# Tuning an antibody Fv against a mycobacterial HypC chaperone

The target is a HypC/HybG/HupF family hydrogenase formation chaperone from Mycobacterium sp.

Target sequence: MCLGIPGQVVAMMSGYGGQLVLVDVAGEQRPVNIGMLPDETFDAGDWVIIHMGFVVEKTDARGAAAAMAGLRLMGSGLDEDP

Starting Fv, with its heavy chain (HC) and light chain (LC) each numbered sequentially: VH: DVQLQESGPSLVKPSQTLSLTCSVTGDSFALEDWSWIRKFPGNRLEYMGYVDPSGGTDYNPSLKSRISITRDTSKNQYYLDLNSVTTEDTATYYCANLTYGYWGQGTLVTVSA VL: DIVLTQSPATLSVTPGNSVSLSCRASQSVKVLLHWYQQKSHESPRLLIKYSTSRASGIPSRFSGSGSGTDFTLSINSVETEDFGMYFCQQLDSLPFTFGGGTKLEIK

Backbone model:
């Protein structure tokens, strides 16, 4: 439901009380905080939606593709129903 | 931007405790791991340890019996205490965030009688 | 402890030429490896994060590659400002460790 940026978990990061994961976002790797989802577990290959430096939900490849498609539509200025 | 600045004595006698302070400016202090690194004469870098957002620590096993890293979130500061120093502890000491690659300017500490 | 072995220890180069610096880990560190530049009397400057990603403000002549145990920092068309020490650092396993460094100097 969040309008966020999709990414794929690359690795768990040491430190930060286990609250950071390395995520690949469109070919750029960045650390992202998972503290908003304390009951979730994360492994390499998991798909996530990122908002303001935090993972806000886990998703799958289809959900990540849908999120990216939505961002492209908003960036192009196209409305679905003029 | 995050900025880090080391402070403390530049000369410490053998067997004493080396105590340093890192002051952090920027919005992320409470949420980050904050590390101490030292660089010996001859350009060898050694990770010493970090303190995490919960106040937990990790120490290099080579220093575990002598090192303590603590923090004070209200001051945006964290601290290094290295006990029982010898001349082999002479180095430039850096505070750093190793996740994002932020480093202080470094402070040279000489251990000498 | 993960040992990072950098080679060569010293690399002499004429400005304008290209070079590659090697960092080899004693066990896989995945892509959790940073490259730093350190000039005399300065703190380390992050060049490449997570094996391949240039840090903000780093010129495109710097690039990184590799994963697992073998990593390379490449500098295309070396400039006089590039001379100094280069270190790799792994962030996969505690304690974090650094390579012994490569000195890049004018030929």
């Amino acid at each position: 439901m969040c309008l966020g940026i999709p990414g794929q978990v690359v690795a768990m990061m040491s430190g930060y009380g286990g609250q950071l994961v390395l995520v690949d976002v469109a070919g750029e790797q960045r650390p992202v905080n998972i503290g908003m989802l304390p009951d979730e577990t994360f492994d390499a290959g998991d798909w996530v939606i990122i908002h303001m430096g935090f993972v806000v939900e886990k998703t799958d490849a289809r959900g990540a593709a849908a999120a990216m498609a939505g961002l492209r539509l908003m960036g192009s200025g196209l409305d679905e129903d003029p | 931007d995050v900025q880090l600045q080391e402070s403390g004595p530049s000369l410490v006698k053998p067997s004493q405790t080396l105590s340093l302070t890192c002051s952090v400016t920027g919005d992320s202090f409470a949420l980050e791991d904050w590390s101490w690194i030292r660089k010996f004469p001859g350009n060898r870098l050694e990770y010493m340890g970090y303190v995490d957002p919960s106040g937990g620590t990790d120490y290099n096993p080579s220093l575990k019996s002598r090192i303590s890293i603590t923090r004070d979130t209200s001051k945006n500061q964290y601290y290094l205490d290295l006990n029982s120093v010898t001349t082999e502890d002479t180095a430039t000491y850096y505070c750093a965030n190793l996740t994002y690659g932020y480093w202080g300017q470094g402070t040279l500490v000489t251990v000498s009688a | 402890d993960i040992v990072l072995t950098q080679s060569p220890a010293t690399l002499s180069v004429t400005p304008g030429n290209s070079v590659s610096l090697s960092c080899r880990a004693s066990q896989s560190v995945k892509v959790l490896l940073h490259w730093y530049q350190q000039k005399s009397h300065e703190s380390p400057r992050l060049l490449i994060k997570y094996s391949t990603s240039r840090a903000s403000g780093i010129p495109s002549r710097f690039s990184g590659s590799g994963s697992g145990t073998d990593f390379t920092l490449s500098i295309n068309s070396v400039e006089t400002e590039d001379f100094g020490m280069y270190f790799c650092q792994q962030l996969d396993s505690l304690p974090f460790t650094f390579g012994g460094g490569t000195k890049l100097e004018i030929k």

Every structure and outcome here is a computer prediction, and nothing was measured.

## 1. What does HC Asp52Leu with LC Asp92Thr do?

The mutant is a predicted loss against the starting design, our baseline. HC Asp52 only grazes target Gly17, while the backbone of LC Asp92 hydrogen-bonds to target Ser14. With both carboxylates gone, the model cannot place the antibody reliably, so there are no new contacts to compare. Either swap could be responsible.

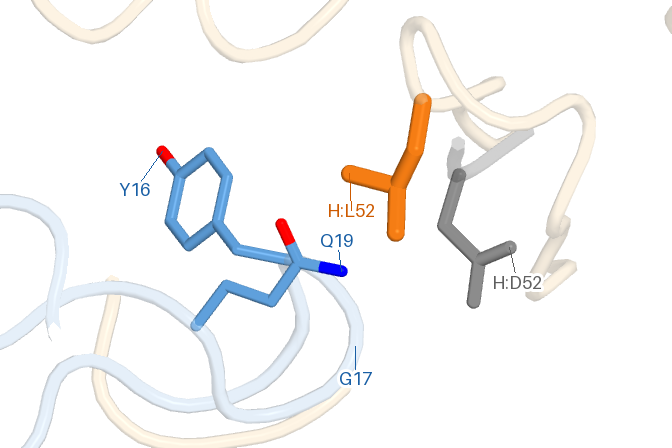
HC Asp52Leu near target Tyr16, Gly17 and Gln19, with the old side chain gray, the new one orange and the target blue. Here and below, any dashes link polar atoms that lie close in one sampled model; a bond that most other predictions lack is treated as absent in the text.

## 2. How does LC Lys30Leu fare?

It brings a predicted loss. The lysine makes only glancing contact with target Ala11, yet the leucine mutant has no trustworthy binding mode. So faint a contact does not explain the result, though the long, charged side chain may suit this spot better than a greasy one.

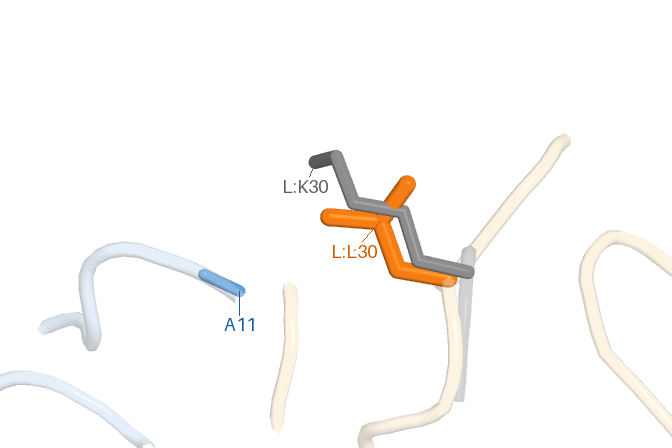
LC Lys30Leu beside target Ala11.

## 3. What happens with HC Asp33Glu/Tyr100Arg?

The pair gives a predicted gain and becomes the baseline. HC Glu33 still rests against target Tyr16 but lacks the aspartate's hydrogen bond to that residue's backbone. HC Arg100 finds no lasting partner, whereas the tyrosine lay against target Pro31. HC Thr99 also gives up its hydrogen bond to target Tyr16, and HC Tyr50 leaves target Gly15.

The additions are on the other chain. LC Lys30 now hydrogen-bonds to the backbone of target Met12, LC Asp92 adds a bond to target Ser14, and LC Leu32 shifts from target Ala11 to Met13. The benefit may come from this reseating, but neither swap can be credited alone.

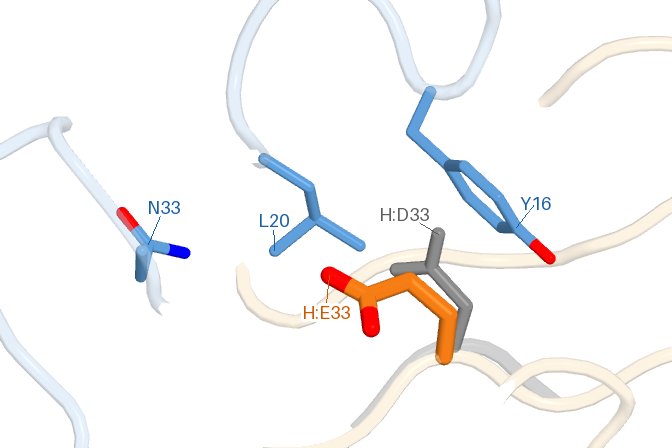
HC Asp33Glu with target Tyr16, Leu20 and Asn33, the old binder laid onto the new pose.

## 4. What comes of LC Asp92Ser?

A loss is predicted. In the baseline, LC Asp92 forms backbone-to-backbone hydrogen bonds with target Ser14 and Gly15, and its side chain engages Ser14 too. Serine retains only a bond from its backbone to Ser14. LC Lys30 also lets go of the target Met12 backbone, and LC Leu94 and Phe96 come away from target Gly15. The carboxylate, with its longer reach and two accepting oxygens, probably holds this target loop in place for its neighbours.

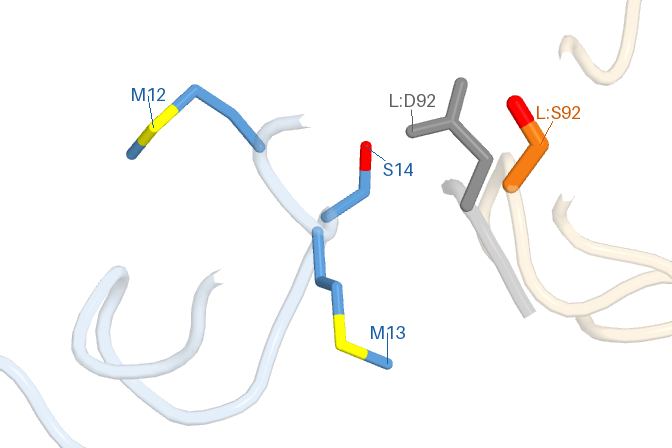
LC Asp92Ser with target Met12, Met13 and Ser14.

## 5. Where does LC Leu94Phe take the design?

To a predicted gain, so the swap is carried forward. The leucine sits against target Gly15, while the phenylalanine only brushes it. A flat ring can suit the exposed backbone of a glycine, but the modelled contacts do not account for this improvement.

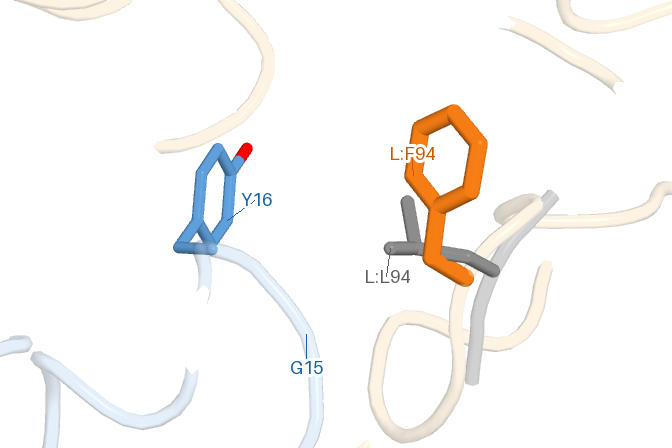
LC Leu94Phe near target Gly15 and Tyr16.

## 6. How about LC Leu32Phe/Phe96Ile?

The result is a large predicted loss. LC Phe32 keeps the leucine's contacts with target Met13 and Leu22 and spreads onto Ala11 and Met12, while LC Lys30 loses Ala11. LC Ile96 just skims target Tyr16, where the phenylalanine covered both Gly15 and Tyr16.

Nearby, LC Leu91 settles against target Met13 and makes a backbone hydrogen bond to Tyr16, which LC Phe94 now touches too. HC Tyr50 and Thr99 lose target Tyr16 and Pro31, respectively. The new contacts apparently fail to compensate, and this mutant alone cannot assign the blame.

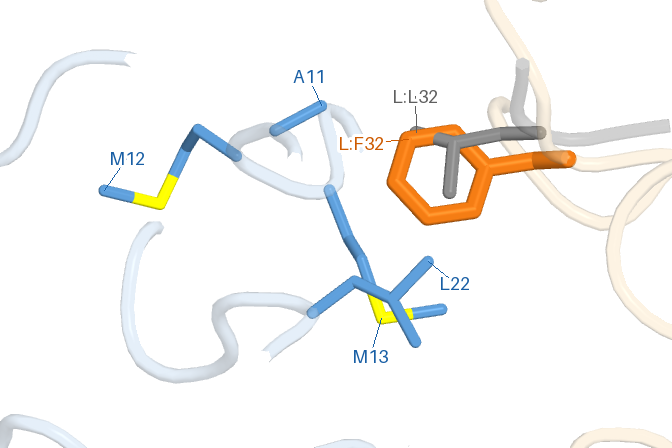
LC Leu32Phe with target Ala11, Met12, Met13 and Leu22.

## 7. What is the effect of LC Leu32Pro/Tyr50Leu?

This mutant suffers a large predicted loss. In the baseline, LC Leu32 meets target Met13 and Leu22, and LC Tyr50 lies across target Leu22, Gln29 and Pro31. Afterwards, no dependable complex emerges. Proline constrains the backbone and leucine lacks tyrosine's broad face, so either could spoil the fit to this largely hydrophobic patch.

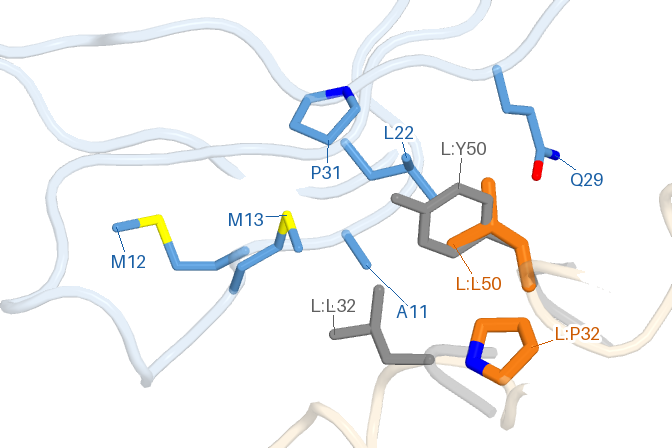
LC Tyr50Leu and Leu32Pro laid onto the earlier pose, with target Ala11, Met12, Met13, Leu22, Gln29 and Pro31.

## 8. What do we get from LC Val31Phe/Leu32Gln?

We get a large predicted loss. LC Val31 lies at the fringe of target Val10 and Leu22, next to LC Leu32 on target Met13 and Leu22. The mutant's placement is too uncertain to read. A polar amide may be a poor partner for those greasy side chains, or the added ring may not fit.

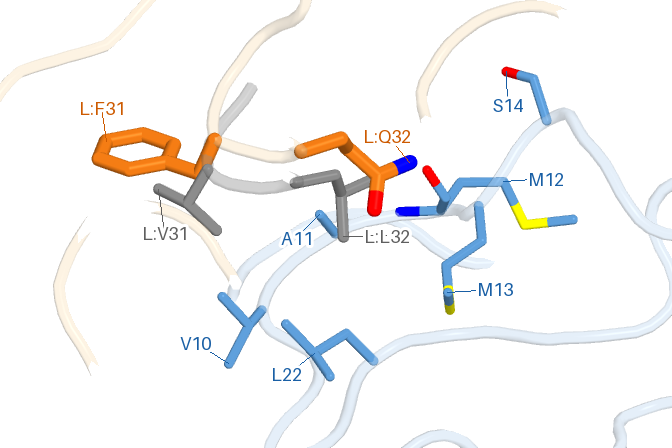
LC Leu32Gln and Val31Phe laid onto the earlier pose, with target Val10, Ala11, Met12, Met13, Ser14 and Leu22.

## 9. How does the model treat LC Lys30Val/Leu32Trp?

It predicts a large loss. By now LC Lys30 leans on target Ala11 and hydrogen-bonds to both the Met12 backbone and Ser14, bonds that valine's side chain cannot make. Tryptophan puts far more bulk where LC Leu32 met target Met13 and Leu22. Both are plausible liabilities, but the model settles on no arrangement that could separate them.

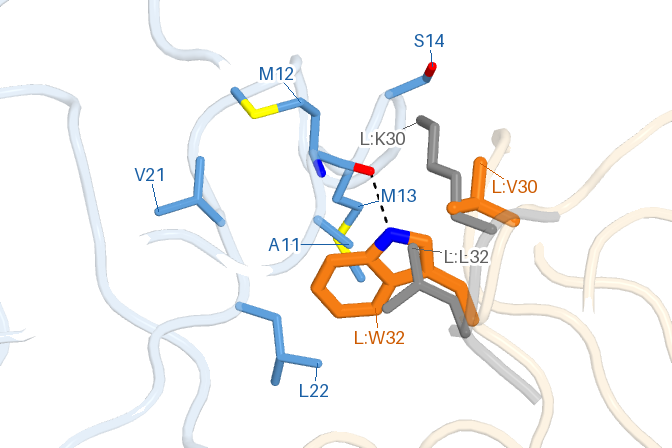
LC Leu32Trp and Lys30Val with target Ala11, Met12, Met13, Ser14, Val21 and Leu22.

## 10. What does LC Leu32Phe do by itself?

Alone, it produces a large predicted loss. The ring again adds target Ala11 and Met12 to the leucine's Met13 and Leu22, and LC Lys30 again loses Ala11. Touching more residues need not mean fitting better, and the ring may be crowding the lysine. This swap could account for mutant 6 without any contribution from LC Phe96Ile.

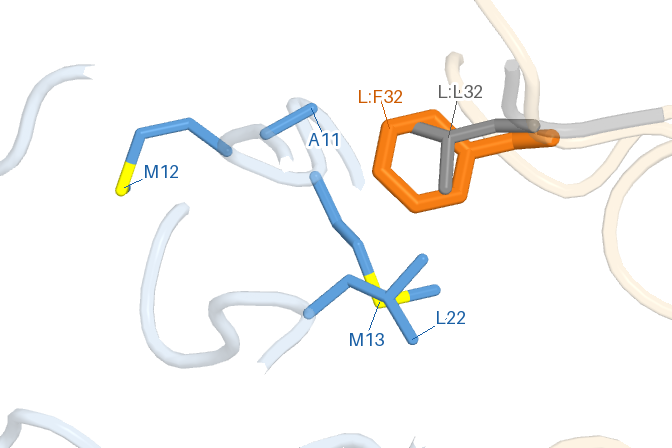
The single swap LC Leu32Phe with target Ala11, Met12, Met13 and Leu22.

## 11. How does HC Glu33Pro with LC Lys30Tyr turn out?

It comes out as a predicted loss. HC Pro33 touches target Tyr16 as the glutamate did. LC Tyr30, however, keeps none of the lysine's hold on target Ala11, Met12 and Ser14. LC Asp92 trades its side-chain bonds to Ser14 for one from its backbone, while LC Phe94 gains target Gly15. The thinner polar network is the likelier cause, although proline may contribute.

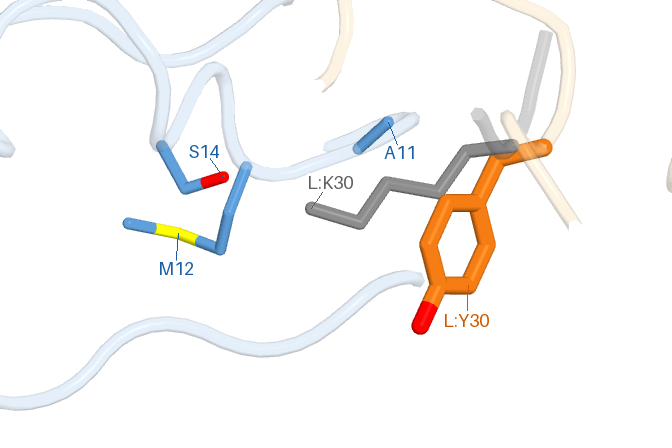
LC Lys30Tyr with target Ala11, Met12 and Ser14.

## 12. What follows from HC Tyr50Phe with LC Asp92Gln?

A large predicted loss follows, and the binding mode becomes uncertain. HC Tyr50 rests on target Tyr16, and phenylalanine removes only its hydroxyl. Glutamine replaces the aspartate that grips target Ser14 and Gly15 with a longer, neutral side chain. Mutant 4 makes that swap the stronger suspect, without clearing the other.

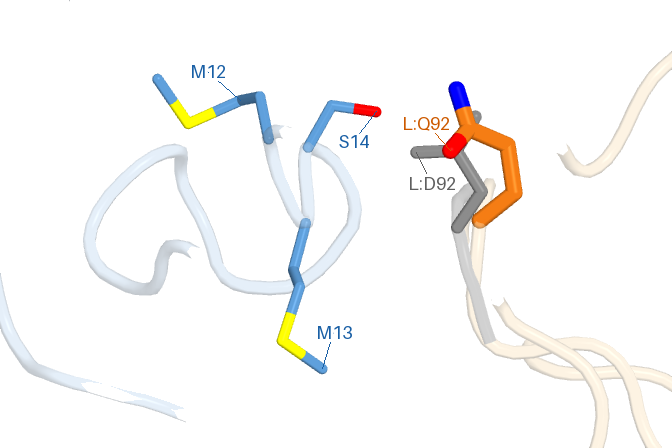
LC Asp92Gln with target Met12, Met13 and Ser14.

## 13. What if we combine HC Tyr50Arg and LC Tyr50Ile?

The prediction is a large loss. Two aromatic faces go at once: the HC ring against target Tyr16, and the LC ring against target Leu22, Gln29 and Pro31. The mutant cannot be positioned with any assurance. Flexible arginine and branched isoleucine may be poor substitutes for flat rings, but their separate effects are unknown.

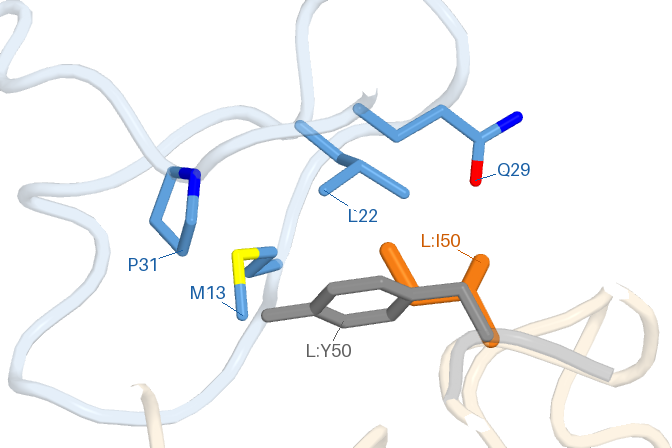
LC Tyr50Ile laid onto the earlier pose, with target Met13, Leu22, Gln29 and Pro31.

## 14. How does LC Lys30Leu/Ser93Arg compare?

Against the baseline, it shows a large predicted loss and yields no credible complex. Leucine cannot supply the lysine's hydrogen bonds to target Met12 and Ser14. Arginine adds bulk and charge where LC Ser93 lightly touches target Ser14 and Gly15. LC Lys30Leu already hurt the starting design, so it probably explains at least part of this.

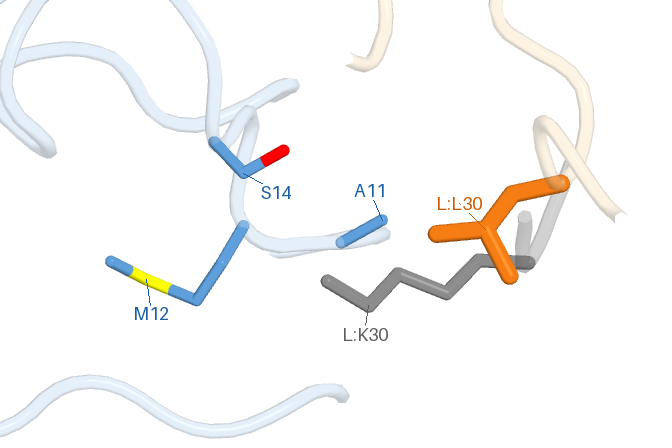
LC Lys30Leu with target Ala11, Met12 and Ser14.

## 15. What does LC Leu91Ile/Phe96Leu change?

It delivers a predicted gain and is kept. LC Leu91 only grazed target Met13, whereas Ile91 hydrogen-bonds through its backbone to target Tyr16. LC Leu96 gives up the ring's contact with target Gly15 and only skims Tyr16, but LC Phe94 now covers both. HC Thr99 gains target Met13, while HC Glu33 leaves target Tyr16 and LC Tyr50 leaves target Pro31.

The same backbone bond appeared in mutant 6, which also shrank LC Phe96. A smaller residue there may let Tyr16 settle closer, though neither swap was tested alone.

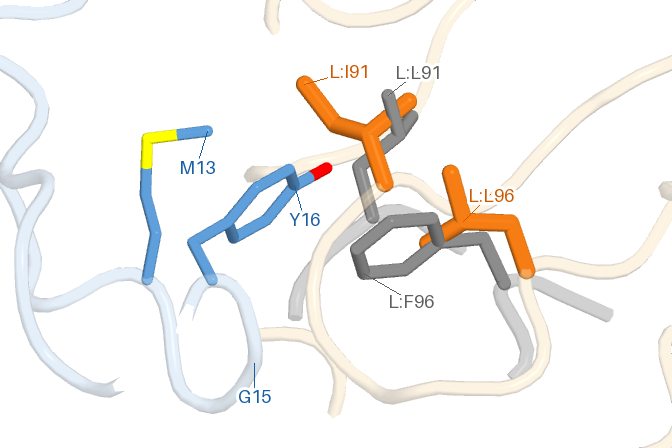
LC Phe96Leu and Leu91Ile with target Met13, Gly15 and Tyr16.

## What does this target want?

Mutant 15 is the best design, carrying HC Asp33Glu/Tyr100Arg and LC Leu91Ile/Leu94Phe/Phe96Leu. It is a large predicted gain over the start, with a moderately confident interface.

Final sequence: VH: DVQLQESGPSLVKPSQTLSLTCSVTGDSFALEEWSWIRKFPGNRLEYMGYVDPSGGTDYNPSLKSRISITRDTSKNQYYLDLNSVTTEDTATYYCANLTRGYWGQGTLVTVSA VL: DIVLTQSPATLSVTPGNSVSLSCRASQSVKVLLHWYQQKSHESPRLLIKYSTSRASGIPSRFSGSGSGTDFTLSINSVETEDFGMYFCQQIDSFPLTFGGGTKLEIK

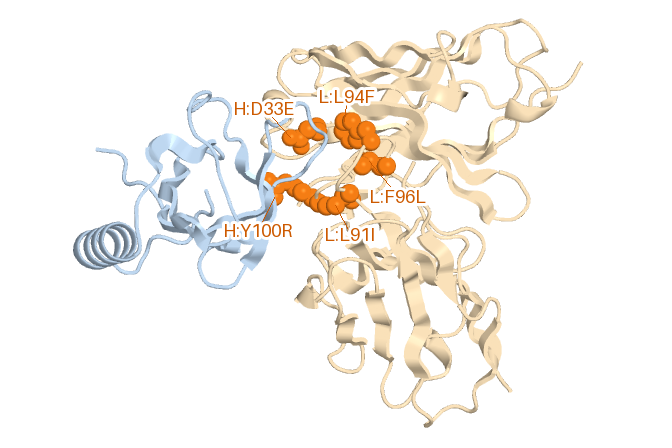
The final complex, with the target pale blue, the binder pale orange and the side chains changed from the start as orange spheres.

The predictions favor polar partners along target Met12 to Gly15. LC Lys30 bonds to Met12 and Ser14, and LC Asp92 to Ser14 and Gly15. Beside them, target Met13 and Leu22 appear to want a medium-sized aliphatic residue, LC Leu32, with the ring of LC Tyr50 covering Leu22 and Gln29.

Around target Tyr16, the favored arrangement has aromatics at HC 50 and LC 94, threonine at HC 99, a backbone bond from LC Ile91 and leucine at LC 96. At the edges of the final model, HC Glu33 meets target Leu20, HC Arg100 meets target Pro31, and framework LC Lys49 forms a salt bridge with target Glu28.

The predictions argue against hydrophobic or aromatic residues at LC 30, losing the carboxylate at LC 92, and enlarging LC 32 to a ring. Replacing either Tyr50 also looks risky, though those swaps were only seen alongside others.